# Mutating a nanobody against ribosomal protein uL18

The target is the bacterial large ribosomal subunit protein uL18.

Target sequence: MDKNKKLQSKRLRRRRHVRNKLRGSADQPRLCIQRTLKHFACQVVDDQAGKTLLSASTRDKTVRDQVKAGGNCDAAALVGKLVAEKAAEAGVKTVKLDRGHNKYHGRVKAFADAAREAGLQF

Starting nanobody, numbered sequentially along the chain: QLQLVESGGGLVQAGGSMRLSCAASRNIRPYILGWHRQAPGKQRELVAKIVGRRTDYADSVKGRFTISRDNTKNTVYLQMNSLKVEDTAVYYCAAFSLLRNRYYWGQGTQVTVSS

Backbone model:
């Protein structure tokens, strides 16, 4: 196997491994996040069924009504609380947190702390 | 139905301290928890709230009041230090459901600060 094929194969194995570890199911769906300068969003995804079970974001009216801006830690915490409330009502107790490229601090930490305090397990 | 019952109010001299408690009839973890107050002739105002591990205070009480909670006792607290006559009000415990977009209120407890 030439150098380029071996390197490409190694990269594909790493990508498959990470994807498999984070694969959501109905029992333990994947909680993923997207953040921009002005907003924070999350989805609870059942990867086996290929569908989003729940979502919450700073664009939701109930979150917008509680904060002046969507790009700060206070807003991220509200999104965490909202998705945890939705999860509890839908019978989703445990998720796998998929941070993507986001480090666990700032808005992501505020989101996660609020979700855990509201009873979501991860 | 979530029910909230405040306690701990009463008469206190200026400069004194007082701790309010709010007992909830069920698990408080789903809610944004807070304290509001209404002074005579004024509108009800937010005093303090908790979202996750984050707290927020009205400017008039920062450094003097502390909100906290005990999830195992389903209880919310407001520690009030360095009390001023201006803090005289009926204090209400509040729980807000983001999912339901509604507040649940206690009946209030009177706090009177004398000079």
């Amino acid at each position: 196997m030439d150098k380029n094929k071996k390197l490409q194969s190694k990269r594909l194995r790493r990508r498959r491994h990470v994807r498999n570890k984070l694969r959501g199911s109905a029992d333990q769906p994947r909680l993923c996040i997207q953040r921009t300068l002005k907003h924070f969003a999350c989805q609870v995804v059942d990867d086996q069924a290929g569908k989003t079970l729940l979502s919450a974001s700073t664009r939701d009216k109930t979150v917008r009504d509680q904060v002046k801006a969507g790009g700060n830690c206070d807003a991220a915490a509200l999104v965490g609380k909202l998705v945890a409330e939705k999860a509890a009502e839908a019978g989703v107790k445990t998720v796998k947190l998929d941070r993507g490229h986001n480090k666990y601090h700032g808005r992501v930490k505020a989101f996660a702390d609020a979700a855990r305090e509201a009873g979501l397990q991860f | 139905q979530l029910q909230l019952v405040e306690s701990g109010g009463g008469l206190v001299q200026a400069g004194g301290s007082m701790r309010l408690s709010c007992a909830a009839s069920r698990n408080i973890r789903p809610y944004i928890l807070g304290w509001h107050r209404q002074a005579p002739g004024k509108q009800r105002e937010l005093v303090a709230k908790i979202v996750g591990r984050r707290t927020d205070y009205a400017d008039s009480v920062k450094g003097r009041f502390t909100i906290s909670r005990d999830n195992t006792k389903n209880t919310v607290y407001l520690q009030m230090n360095s009390l001023k006559v201006e803090d005289t009000a009926v204090y209400y415990c509040a729980a807000f459901s983001l999912l339901r977009n509604r507040y649940y209120w206690g009946q209030g407890t009177q706090v009177t600060v004398s000079s």

Nothing here is measured: every structure and outcome is a computed prediction.

## Trial 1: R54Y

The starting nanobody is the first baseline. Its R54, in CDR2, forms a salt bridge with target D74. What does R54Y do?

Result: Predicted affinity is lower, and the baseline stays. The tyrosine rests against target C73 and A110, but the salt bridge is gone, as are hydrogen bonds from CDR3 to target T62 and E85. The ring's new contacts seem a poor exchange for a polar bond to the aspartate.

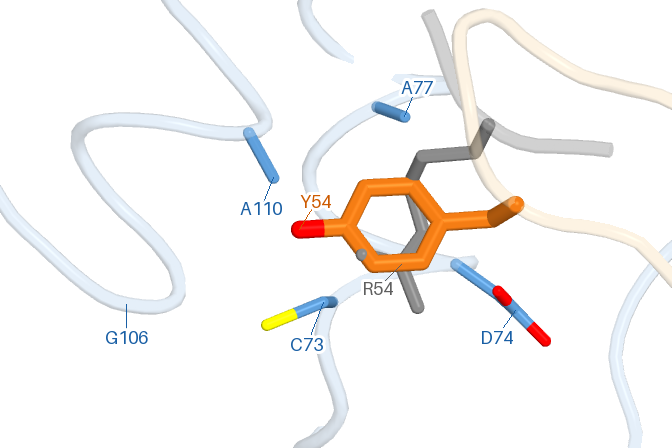
R54Y near target C73, D74 and A110, with the old side chain gray, the new one orange and target residues blue. Throughout, dashed lines are the polar contacts of just the one model drawn; the discussion ignores those that don't recur across predictions.

## Trial 2: R54V

R54V replaces the same arginine, the partner of target D74, with a small branched hydrocarbon. How does it compare?

Result: The variant is predicted to bind more weakly than the baseline. Valine touches target D74 but cannot hydrogen bond to its carboxylate, a likely reason for the loss. Binder S97 and L98 also give up hydrogen bonds to target E85.

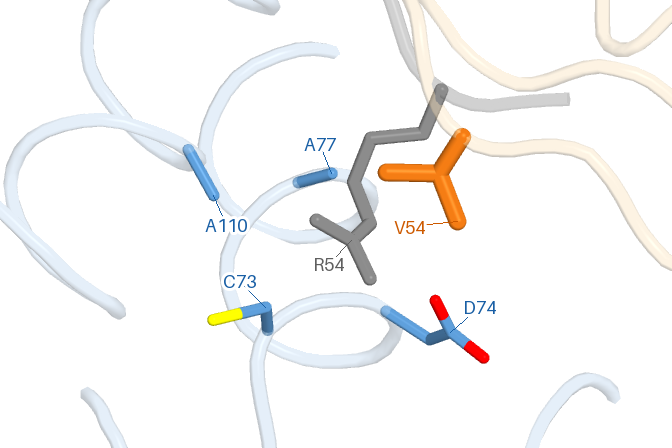
R54V beside target C73, D74, A77 and A110.

## Trial 3: R54W

What if R54W puts the largest aromatic side chain in place of the arginine that pairs with target D74?

Result: This too comes out behind in the prediction, so R54 remains. The tryptophan only grazes target D74. Tyrosine, valine and tryptophan differ in size, yet none bonds to D74 here, which suggests that polar pairing matters more than bulk.

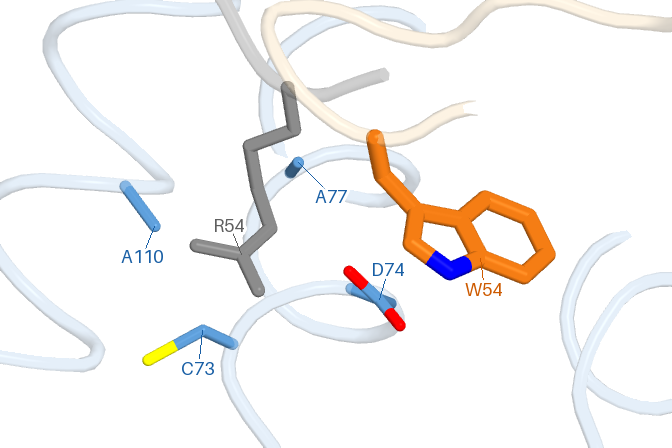
R54W with target C73, D74, A77 and A110.

## Trial 4: R29H

In CDR1, binder R29 lies against target E117 and A118 and hydrogen bonds to the backbone of R116 and E117. Its own backbone bonds to target K81. What follows from R29H?

Result: The mutation is predicted to be advantageous and enters the baseline. Histidine keeps the K81 bond and the contact with E117 and A118, without arginine's bonds to the target backbone. Binder P30 now reaches target A118, and the backbone of binder R53 bonds to target D74, although binder L98 and L99 lose backbone bonds to target E85. A more compact residue may let CDR1 and CDR2 settle better.

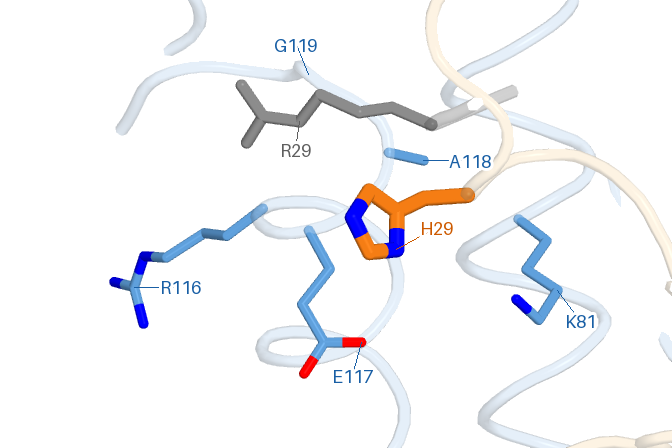
R29H among target K81, R116, E117 and A118.

## Trial 5: Y31W

Binder Y31, in CDR1, makes only glancing contact with target K81 and E85. What does the larger ring of Y31W do?

Result: The modelled interaction gets weaker, and Y31 stays. Tryptophan engages K81 and E85 no more closely than tyrosine does. Elsewhere, binder V51 gains contact with target L78 and binder L99 regains its backbone bond to target E85, so the contacts do not explain the decline.

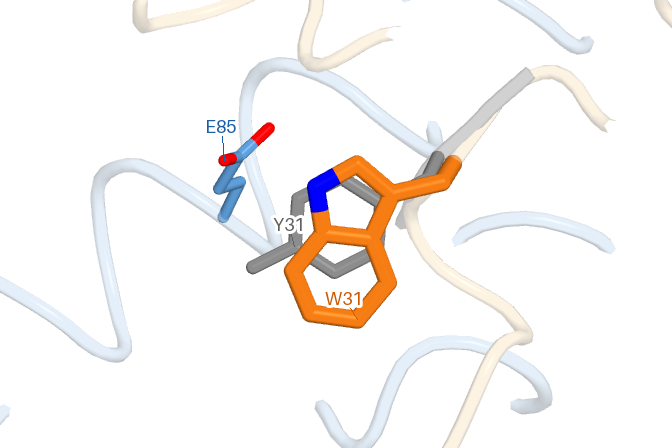
Y31W next to target E85.

## Trial 6: G52L

Binder G52, in CDR2, sits just within reach of target D74, A77 and L78. What happens when G52L gives it a side chain?

Result: The mutation is predicted to be damaging and is not kept. Leucine nestles against target A77, L78 and K81, but binder R53 loses its backbone bond to target D74 and binder P30 leaves target A118. The added bulk probably shifts the neighboring loops, costing more than it adds.

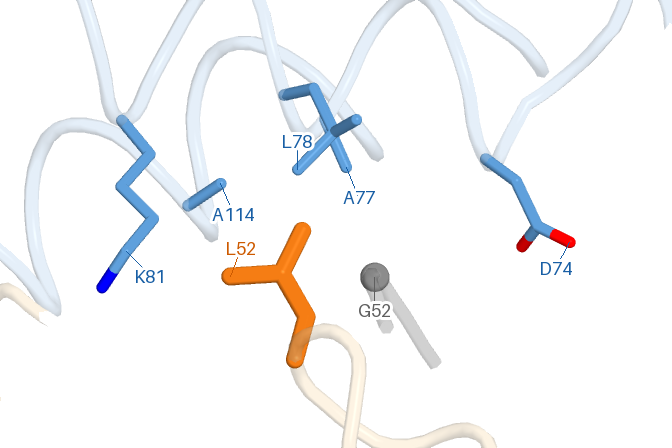
G52L facing target D74, A77, L78 and K81.

## Trial 7: I32A/N101W

Binder I32, in CDR1, rests on target Q66 and L78, while binder N101, in CDR3, touches target T62. How does I32A/N101W fare, shrinking one and enlarging the other?

Result: Predicted affinity is far lower, and the baseline stands. The nanobody cannot be placed reliably on the target, so there are no new contacts to interpret. Lost hydrophobic contact at position 32 or crowding at 101 could be responsible, and this trial cannot separate them.

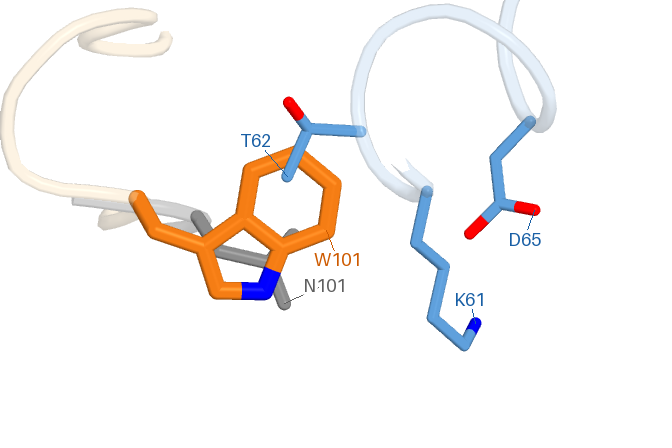
N101W near target K61, T62 and D65, with the variant overlaid on the earlier design's pose.

## Trial 8: V51N

In the baseline, V51 of CDR2 only brushes target Q66, D74 and L78. What is the effect of making it polar with V51N?

Result: The variant is predicted to bind much more weakly, so valine stays. Asparagine lies loosely beside target L78 and K81 without forming a hydrogen bond. Binder I32 loses contact with L78, and binder R53 loses its backbone bond to target D74. An unpaired amide may be costly next to a hydrophobic leucine.

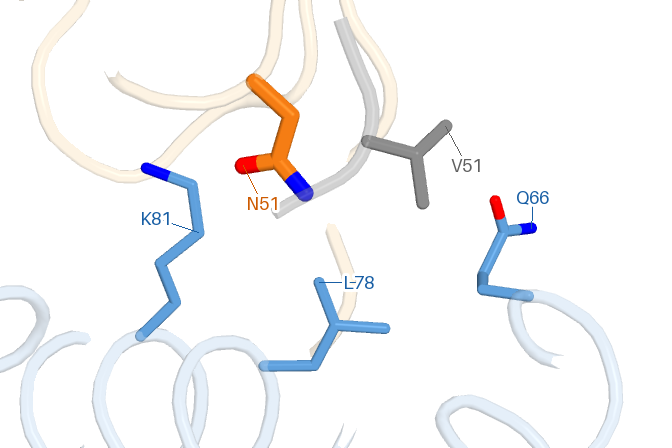
V51N with target Q66, L78 and K81.

## Trial 9: H29K

Binder H29 lies against target E117 and A118, with its backbone bonded to target K81. What does the flexible, positive side chain of H29K bring?

Result: Lysine comes out behind histidine in the prediction and is dropped. It keeps the K81 bond and adds one to the backbone of E117, but no longer sits snugly against E117 and A118. With arginine also trailing histidine, this spot appears to prefer a compact ring to a long charged chain.

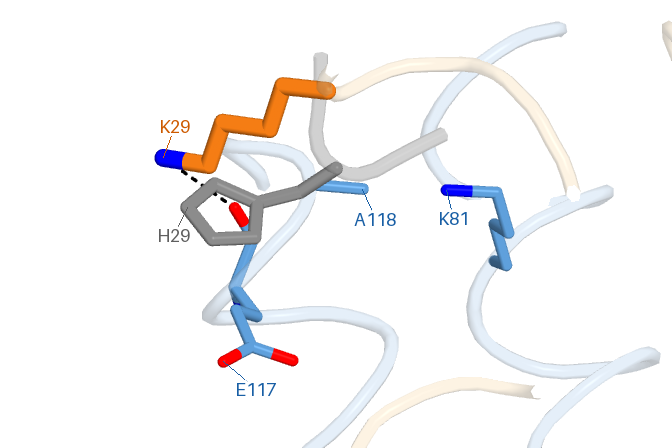
H29K beside target K81, E117 and A118.

## Trial 10: P30I

Binder P30, in CDR1, contacts target E85 and A118. How does P30I change things?

Result: The modelled interaction gets stronger, and P30I joins R29H in the baseline. Isoleucine touches the same target residues. Binder V51 gains contact with target L78 and the backbone of binder L99 bonds to E85, while binder H29 slips off A118. Isoleucine may fill the space better, or removing proline may free the loop to adjust.

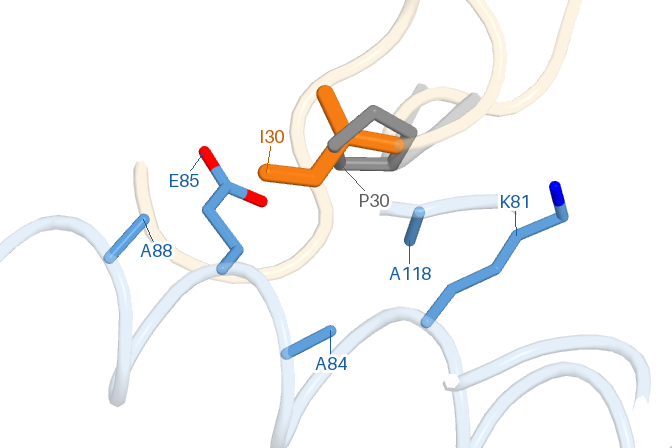
P30I among target K81, A84, E85, A88 and A118.

## Trial 11: V51D

Binder V51 now rests against target L78. What happens when V51D places a negative charge there?

Result: The mutation is predicted to be severely damaging and is not adopted. Aspartate forms a salt bridge with target K81, yet neither it nor binder I32 holds on to L78, and binder N27 loses its contacts with target E117 and A118. As with asparagine, disturbing the hydrophobic contact around L78 is the likely cost, and a new ion pair does not repay it.

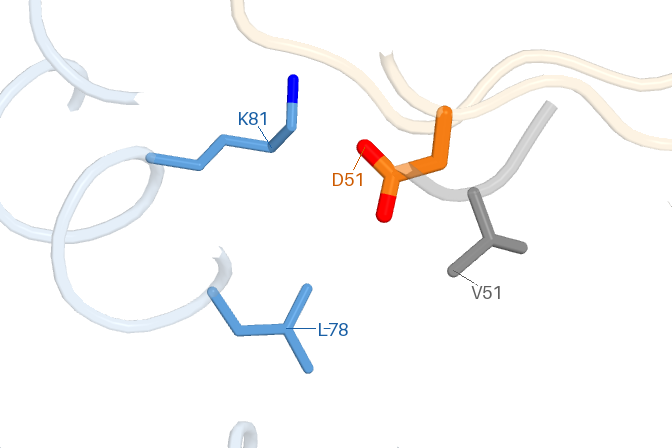
V51D near target L78 and K81, with the old binder overlaid on the new pose.

## Trial 12: R54S/N101Y

Binder R54 holds target D74 through a salt bridge and a backbone hydrogen bond, and binder N101 touches target T62. What comes of R54S/N101Y?

Result: Predicted affinity is higher, and both mutations pass into the baseline. Serine keeps the backbone bond to D74 and replaces the salt bridge with a hydrogen bond, a polar link that the earlier replacements lack. Tyrosine keeps the T62 contact and hydrogen bonds to target K61 and D65. Either mutation, or the combination, could account for the gain.

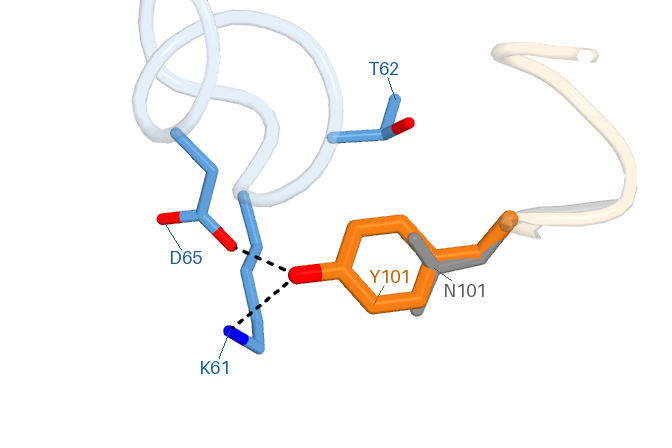
N101Y with target K61, T62 and D65.

## Trial 13: S54H/L98H

Binder S54 hydrogen bonds to target D74. Binder L98, in CDR3, nestles among target T62, L78 and L82, with its backbone bonded to T62. What does S54H/L98H do?

Result: The pair comes out far behind in the prediction and is discarded. No dependable arrangement of the complex emerges. A polar ring plausibly suits the target's leucines poorly, but the change at position 54 may share the blame.

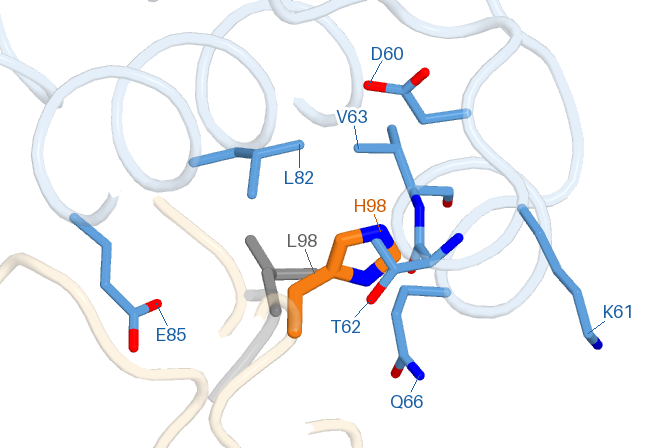
L98H near target T62, V63, L82 and E85, with the variant overlaid on the earlier design's pose.

## Trial 14: S54G/Y101D

The hydroxyl of binder S54 bonds to target D74, while binder Y101 bonds to target K61 and D65 and leans on T62. How does S54G/Y101D compare?

Result: The variant is predicted to bind more weakly, leaving the baseline unchanged. Glycine retains only the backbone bond to D74. Aspartate still touches T62 and forms a salt bridge with K61. The missing serine hydroxyl, a looser CDR2 or a negative charge close to target D65 could each contribute.

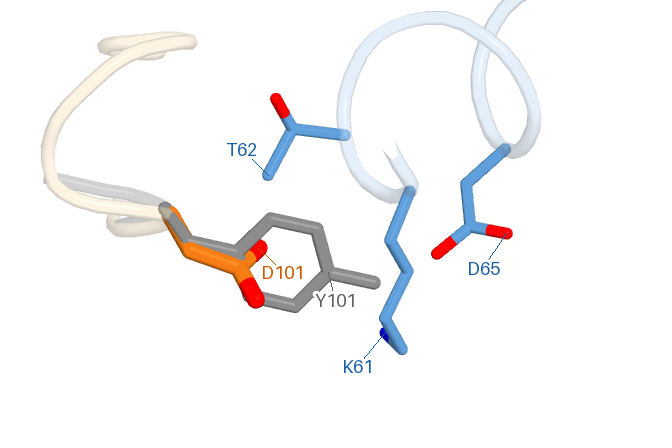
Y101D beside target K61, T62 and D65.

## Trial 15: V51D/Y101N

Binder V51 now lightly touches target Q66, V67, D74 and L78, and binder Y101 engages target K61, T62 and D65. What is the effect of V51D/Y101N?

Result: The modelled interaction gets much weaker, and neither mutation is kept. Aspartate again pairs with target K81, while binder R53 and S54 lose their backbone bonds to D74. Asparagine keeps only the T62 contact. V51D is the likelier cause, given its large predicted cost alone in trial 11.

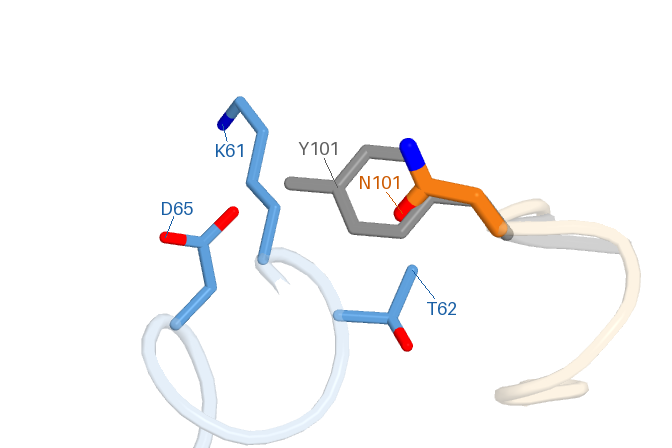
Y101N facing target K61, T62 and D65.

## Trial 16: G52L/Y101F

Binder G52 skims target D74, A77 and L78, and the hydroxyl of binder Y101 bonds to target K61 and D65. What happens with G52L/Y101F?

Result: Predicted affinity is much lower, so the baseline holds. Leucine contacts target A77 and A110, and binder R53 and S54 lose their backbone bonds to D74. Phenylalanine lies against target K61 and T62 without hydrogen bonding. The disruption at D74 echoes trial 6 and points toward leucine, though a cost from Y101F cannot be excluded.

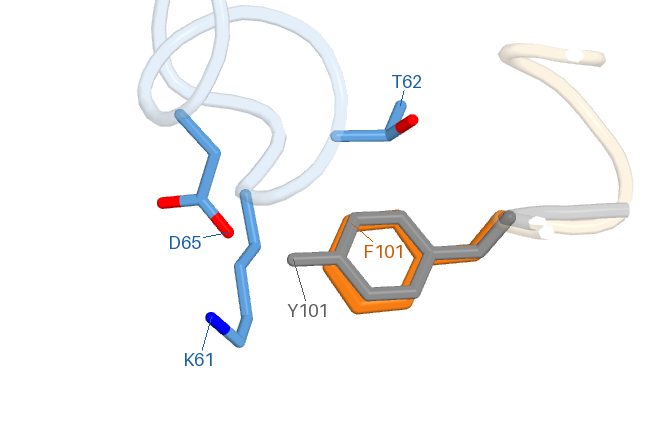
Y101F near target K61, T62 and D65.

## Trial 17: Y101I

Binder Y101 rests on target T62 and hydrogen bonds to target K61 and D65. What does Y101I do on its own?

Result: The mutation is predicted to be tolerated, with affinity about the same, and the baseline keeps tyrosine. Isoleucine preserves the T62 contact without the hydrogen bonds, and binder V51 moves against target L78. Either tyrosine's bonds add little, as is common where water competes for them, or the new contact offsets their loss.

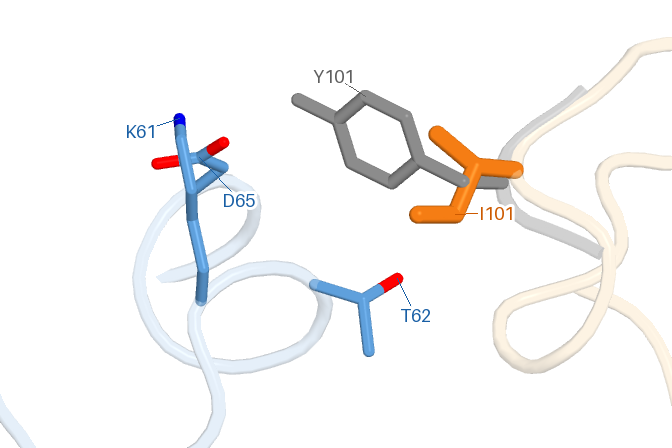
Y101I with target K61, T62 and D65.

## Trial 18: S54Y

Binder S54 bonds to target D74 through both backbone and side chain. What if S54Y moves the hydroxyl to the end of an aromatic ring?

Result: Tyrosine comes out behind in the prediction, and serine stays. The backbone bond survives and the ring lies against D74, but the side-chain hydrogen bond disappears. A hydroxyl apparently helps here only when positioned to meet the aspartate.

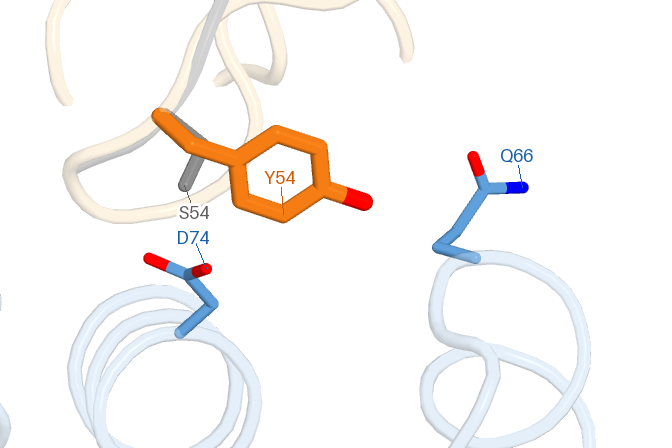
S54Y beside target Q66 and D74.

## Trial 19: S54N/R100N

Binder S54 hydrogen bonds to target D74, and binder R100, in CDR3, forms a salt bridge with target E89. How does S54N/R100N fare?

Result: The pair is predicted to be damaging and is not carried forward. Binder N54 touches and hydrogen bonds to D74 but lacks the backbone bond. Binder N100 loses the salt bridge and scarcely reaches target E85. Either loss could explain the outcome.

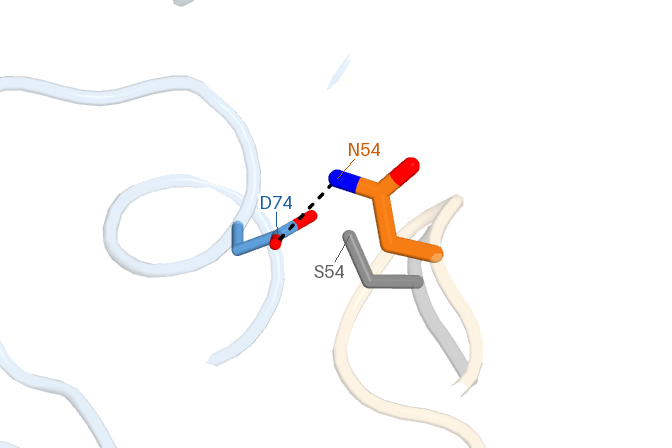
S54N next to target D74.

## The resulting design

The best design overall is the baseline from trial 12, R29H/P30I/R54S/N101Y. It is predicted to bind much more tightly than the starting nanobody, and its interface is modelled with confidence.

Final sequence: QLQLVESGGGLVQAGGSMRLSCAASRNIHIYILGWHRQAPGKQRELVAKIVGRSTDYADSVKGRFTISRDNTKNTVYLQMNSLKVEDTAVYYCAAFSLLRYRYYWGQGTQVTVSS

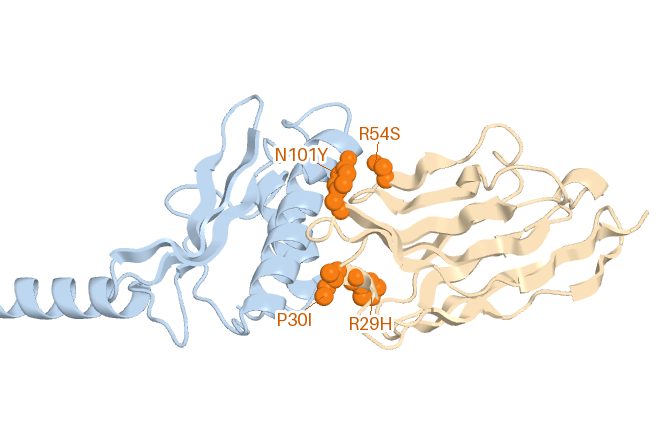
The whole final complex, with the target pale blue, the binder pale orange and the side chains that differ from the start as orange spheres.

## What the predictions favor against uL18

The predictions favor hydrophobic cover for target L78 and L82. Binder L98 touches both, I32 touches L78, and V51 lies close by. Polar links surround this patch: binder S97 and the L99 backbone bond to target E85, while binder R100 and framework R69 pair with target E89 and E117, respectively. Of these binder residues, only V51 is tested alone, so the importance of the others is inferred.

In CDR1, the favored residues near target E117 and A118 are a compact histidine at 29 and an isoleucine at 30. In CDR2, they are glycine at 52 and a residue at 54, such as serine, that bonds to target D74 through both side chain and backbone. In CDR3, tyrosine and isoleucine at 101 serve about equally against target T62.

The predictions argue against asparagine or aspartate at binder position 51, even when a salt bridge forms, and against extra bulk at 31 or 52, long positive side chains at 29, and aromatic or purely hydrophobic residues at 54. They tend to disfavor new contacts that come at the expense of those already holding target L78 and D74.